# Fitting a nanobody to a bacterial translational repressor

How can a binder cover greasy side chains and still satisfy the polar groups among them? This site, on the cytotoxic translational repressor of a bacterial toxin-antitoxin stability system, poses that problem. A strand lies beside helices, and together they mix hydrophobic surface with hydrogen-bonding groups and an acidic side chain.

Target sequence: MASFQIIFTPASSAEITQLPTPLQVEVLREFDVLTSDFLEKHPDRFGIVRRPDRTLYRYRAGEYRIYFEKTSPGLVIHRVLHKNSLKDFAFRSQLPLSEDEVLAENPKFWELINSSDSKKR

Starting nanobody: QVQLVESGGGLVQAGDSLRLSCAASGLTSSILLMGWFRQAPGREREFVASIGRSGSTDYGTDSVKGRFAISRDNAKNTMYLQMNSLKPEDTAVYYCAARAIIGGRLQREYWGQGTQVTVSS

Every structure and verdict here reflects how a prediction model sees the interface, and none comes from a laboratory measurement. Residues are numbered sequentially along each chain, not by an antibody scheme. All mutations are in the nanobody, whose binding loops are CDR1, CDR2 and CDR3, and each is made on the best design so far.

## 1. R99Y

Problem: R99 in CDR3 packs against the target's L28 and forms a salt bridge with its D32. What happens with an aromatic ring here?

Solution: The mutant ranks lower, and the model cannot place it with confidence. Tyrosine offers packing surface but no positive charge, so losing the salt bridge is a likely cause.

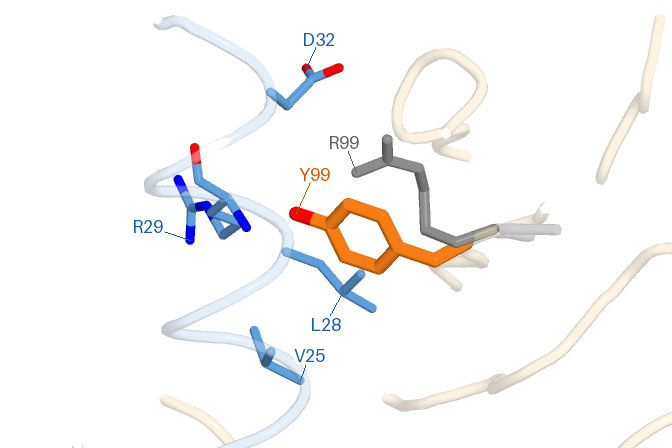
R99Y beside target V25, L28, R29 and D32, with the old side chain gray, the new one orange and target residues blue. In every panel, a dashed line is a polar contact in that particular model; the text counts only contacts that most of the models share.

## 2. G104R

Problem: G104 in CDR3 makes a backbone-to-backbone hydrogen bond with the target's F8. How does a long, charged side chain fare here?

Solution: This is a predicted loss, with no reliable pose. Glycine allows backbone angles and close approaches that other residues resist, and the hydrogen bond may depend on either.

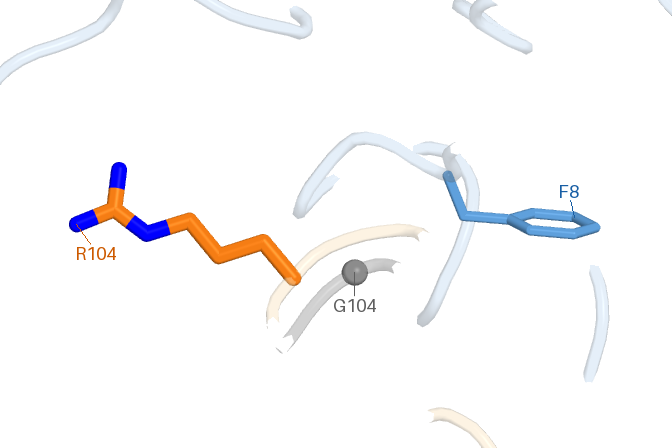
G104R laid onto the earlier design's pose, near target F8.

## 3. G104A

Problem: Alanine adds only a methyl group to the glycine that pairs with target F8. What does that do?

Solution: By the model, this mutant is less likely to bind, and its position is uncertain. Since a methyl is enough to hurt, the trouble probably lies in having any side chain.

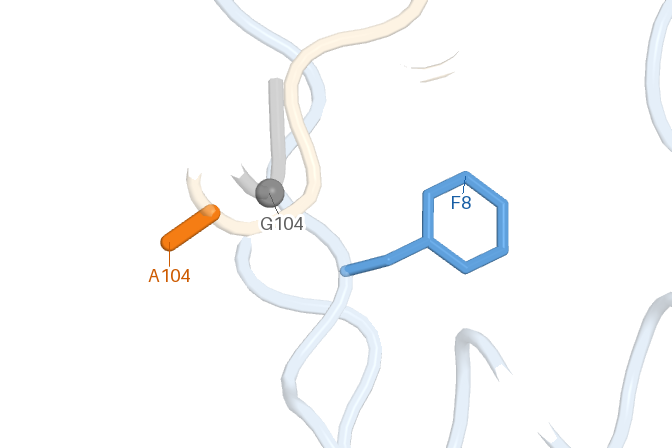
G104A laid onto the earlier design's pose, near target F8.

## 4. L106Y

Problem: L106 in CDR3 pairs its backbone with the target's I6 and packs against I6, F8 and L28. How does tyrosine compare?

Solution: It ranks lower and yields no dependable complex. Leucine fits among hydrophobic residues from both strand and helix, where a longer, rigid ring with a polar tip may be hard to accommodate.

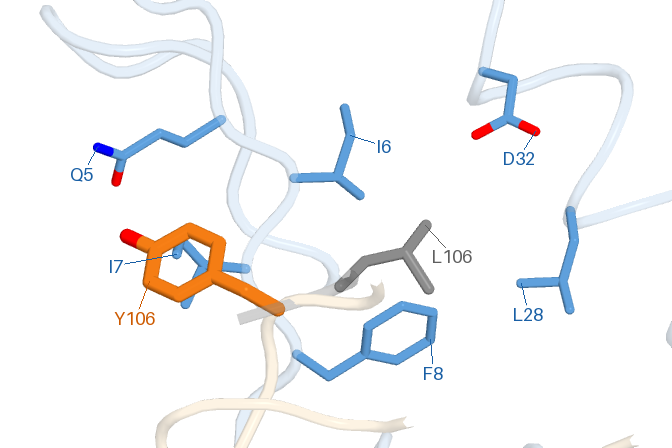
L106Y laid onto the earlier design's pose, with target Q5, I6, I7, F8, L28 and D32.

## 5. D58T

Problem: D58 in CDR2 rests against the target's P22. What follows when it becomes a neutral threonine?

Solution: The result is a predicted loss, and the docking becomes uncertain. That contact does not explain why, though threonine's branched shape might suit the spot poorly.

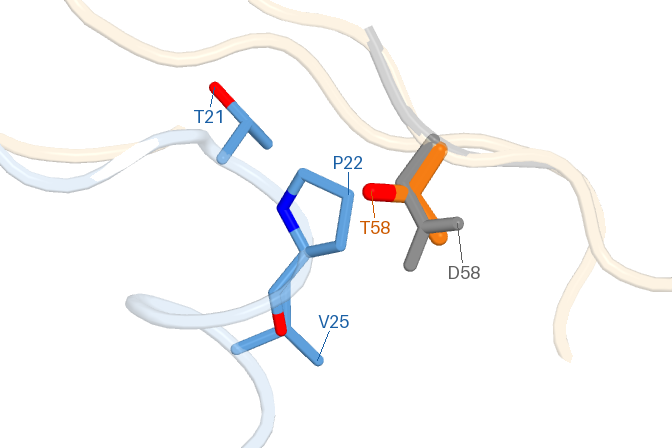
D58T laid onto the earlier design's pose, with target T21, P22 and V25.

## 6. I101W

Problem: I101 in CDR3 leans on the target's F8. Is tryptophan a better or worse partner for that ring?

Solution: The mutant ranks lower, without a trustworthy pose. Aromatic rings can pack well together, but this one may be too bulky for the space isoleucine fills.

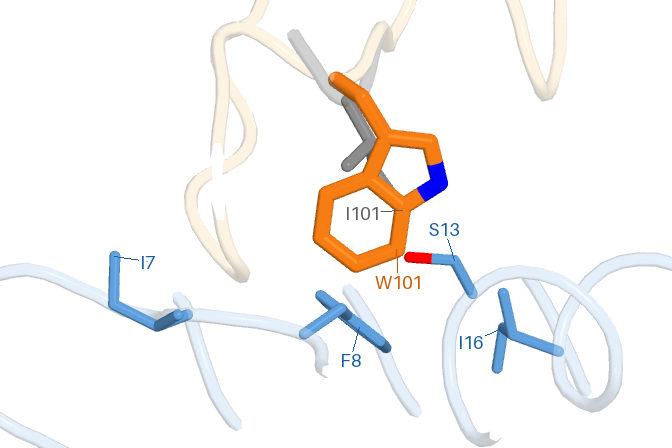
I101W laid onto the earlier design's pose, with target I7, F8, S13 and I16.

## 7. S29D

Problem: S29 in CDR1 has no consistent contact with the target. What does a negative charge do here?

Solution: It brings a predicted gain, and S29D joins the best design so far. D29 makes no steady contact either, but the nanobody's nearby L32 now also packs against target Q24. The effect may be indirect, perhaps through the shape of CDR1.

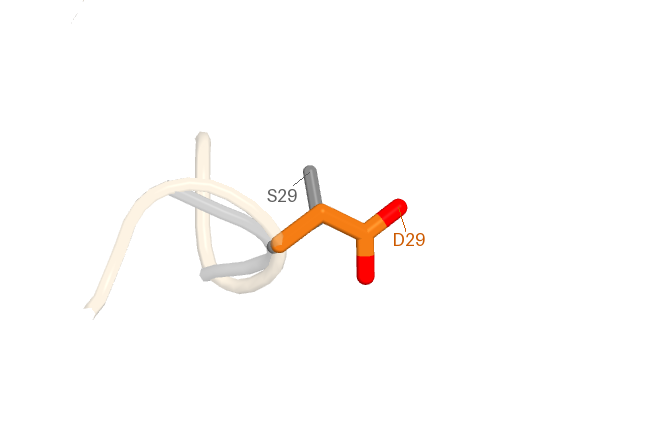
S29D, with no target residue close enough to be drawn.

## 8. S56I

Problem: S56 in CDR2 hydrogen-bonds to the target's T21 through both its backbone and its side chain. How does isoleucine fare?

Solution: The model finds it less likely to bind and settles on no clear arrangement. Isoleucine has no hydroxyl, so it probably forfeits the bond to T21's backbone while adding bulk.

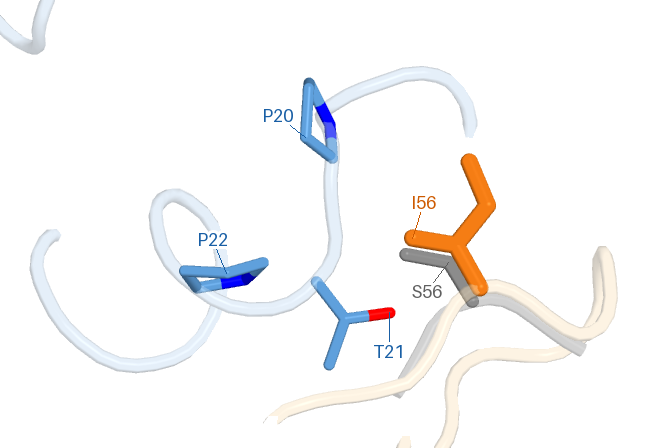
S56I beside target P20, T21 and P22.

## 9. L32Y

Problem: The nanobody's L32, in CDR1, now packs against target I16, T17 and Q24. What does tyrosine make of this helical surface?

Solution: The mutant ranks far lower, and no convincing pose emerges. One possibility is that its hydroxyl is pushed against the target without a hydrogen-bonding partner.

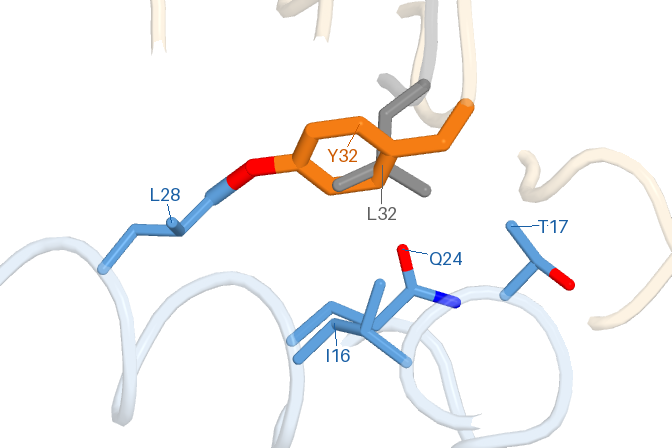
L32Y beside target I16, T17, Q24 and L28.

## 10. R105S

Problem: R105 in CDR3 lies against Q5 and I7 on the target's strand. What changes with a short, polar serine?

Solution: The predicted loss is large, and the model is unsure where the nanobody sits. Arginine's long chain supplies packing surface as well as charge, and serine probably cannot reach across the same residues.

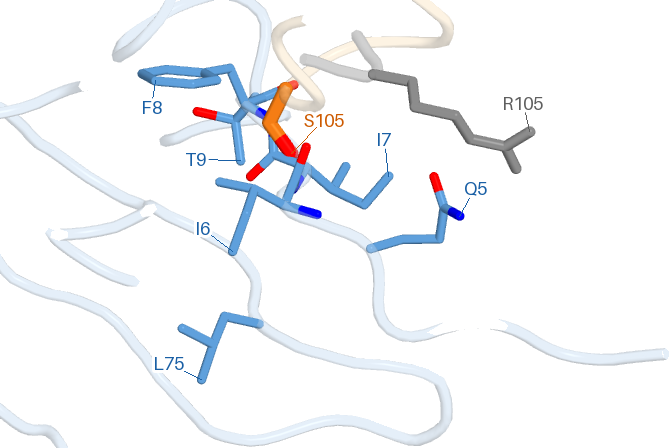
R105S laid onto the earlier design's pose, with target Q5, I6, I7, F8, T9 and L75.

## 11. G104L

Problem: With S29D in place, G104 still bonds to the backbone of target F8. How does a hydrophobic side chain do here?

Solution: By the model, the mutant is far less likely to bind, and its placement is unreliable. Charged, small and greasy replacements all lose, which suggests a need for glycine's flexibility or compactness.

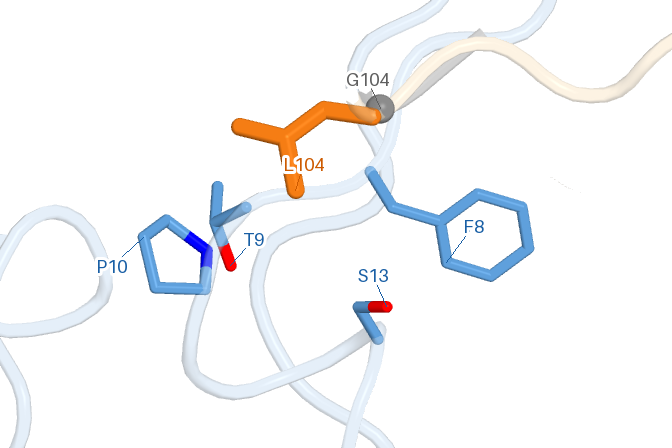
G104L beside target F8, T9, P10 and S13.

## 12. R99H

Problem: R99 touches target L28 and pairs with target D32. What happens with histidine, another side chain that can take up a proton?

Solution: It ranks far lower, with no well-defined complex. Histidine is shorter and mostly uncharged at neutral pH, so it is unlikely to reproduce the salt bridge.

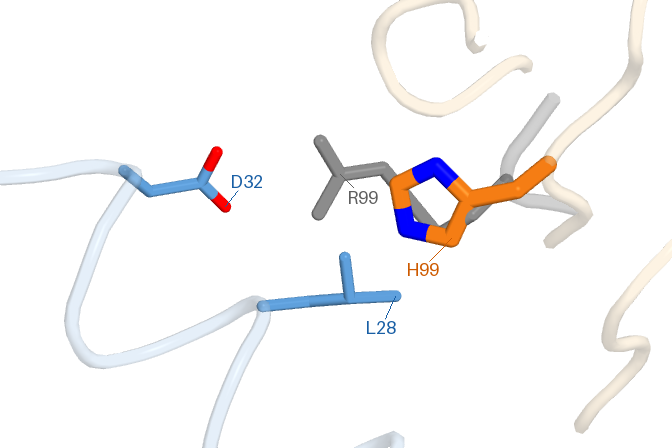
R99H laid onto the earlier design's pose, with target L28 and D32.

## 13. L32F

Problem: The nanobody's L32 contacts target I16, T17 and Q24. How does phenylalanine compare?

Solution: This mutant is more likely to bind, by the model, and becomes the best design so far. F32 keeps target T17 and reaches L28, giving up I16 and Q24, while the nanobody's L33 loses its contact with target V25. Tyrosine, tried on the same background, differs only by a hydroxyl, so the site appears to welcome a ring provided its tip is nonpolar.

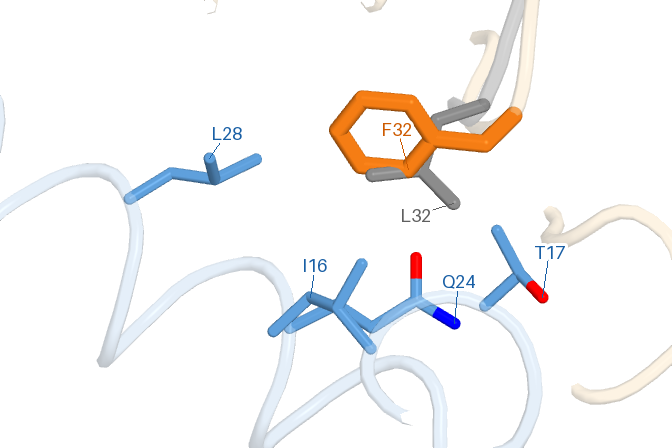
L32F beside target I16, T17, Q24 and L28.

## 14. R99M

Problem: Methionine is long and flexible like arginine, but neutral. How does it do in place of R99, against target L28 and D32?

Solution: A large predicted loss follows, and the pose is in doubt. Methionine could plausibly pack against L28 but cannot pair with an acid. All three replacements tried here lack a dependable positive charge, which points to the salt bridge.

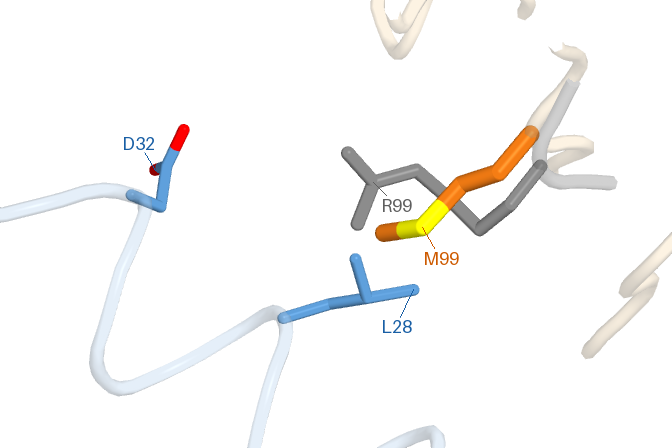
R99M beside target L28 and D32.

## 15. E109P

Problem: E109 in CDR3 starts out near the like-charged target D32, though by now it makes no steady contact. What does proline do here?

Solution: The mutant ranks higher, and E109P is kept. P109 only grazes target D32, but the nanobody's L33 now packs against target Q24 and its S56 gains another hydrogen bond to T21. Removing a repulsive charge or stiffening the loop could each help, and this mutant cannot separate the two.

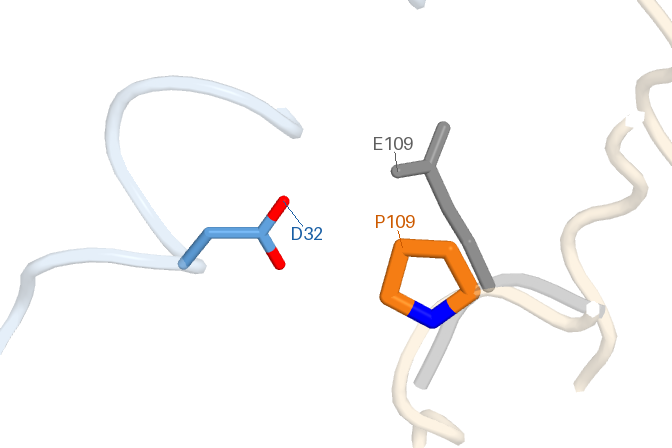
E109P beside target D32.

## The resulting design

The best design overall is S29D/L32F/E109P. It ranks far higher than the start, although its predicted interface is only moderately confident.

Final nanobody: QVQLVESGGGLVQAGDSLRLSCAASGLTDSIFLMGWFRQAPGREREFVASIGRSGSTDYGTDSVKGRFAISRDNAKNTMYLQMNSLKPEDTAVYYCAARAIIGGRLQRPYWGQGTQVTVSS

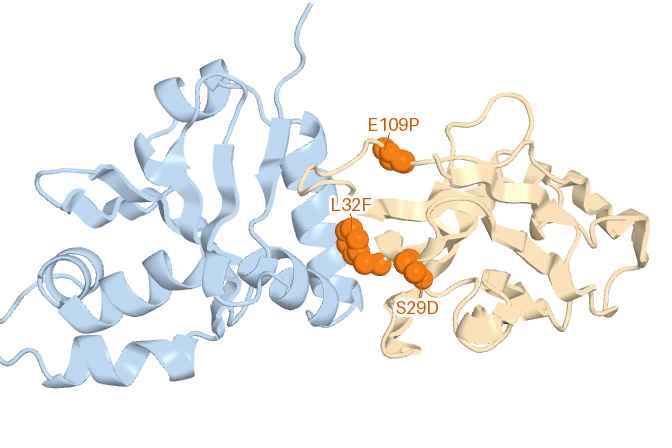
The whole final complex, with the target pale blue, the nanobody pale orange and the side chains that differ from the start as orange spheres.

## What this target wants from a binder

The predictions favor a CDR3 that pairs with the target's strand, through backbone bonds from G104 to F8 and from L106 to I6. They favor glycine at 104 and moderately sized aliphatic side chains around it, with I101 against target F8 and S13, and L106 among target I6, F8, L28 and F31. The long R105 covers target Q5 and I7 and hydrogen-bonds to Q5.

At the target's D32, the model prefers a positive charge with reach, as R99 supplies. The nanobody's R108 also bonds to that residue's backbone, though it is untested. Nearby, proline at 109 is preferred to glutamate.

On the helices, the predictions favor a nonpolar ring at nanobody position 32, against target T17 and L28. In CDR2, G52 and the small, polar S56 hydrogen-bond to target T21, while D58 rests on T21 and P22. Aspartate at nanobody position 29 seems to help indirectly.

The changes to avoid, by the model, are adding a side chain at 104, neutralizing 99, shortening 105, placing large rings at 101 or 106, putting a hydroxyl on the ring at 32, and using isoleucine at 56 or threonine at 58.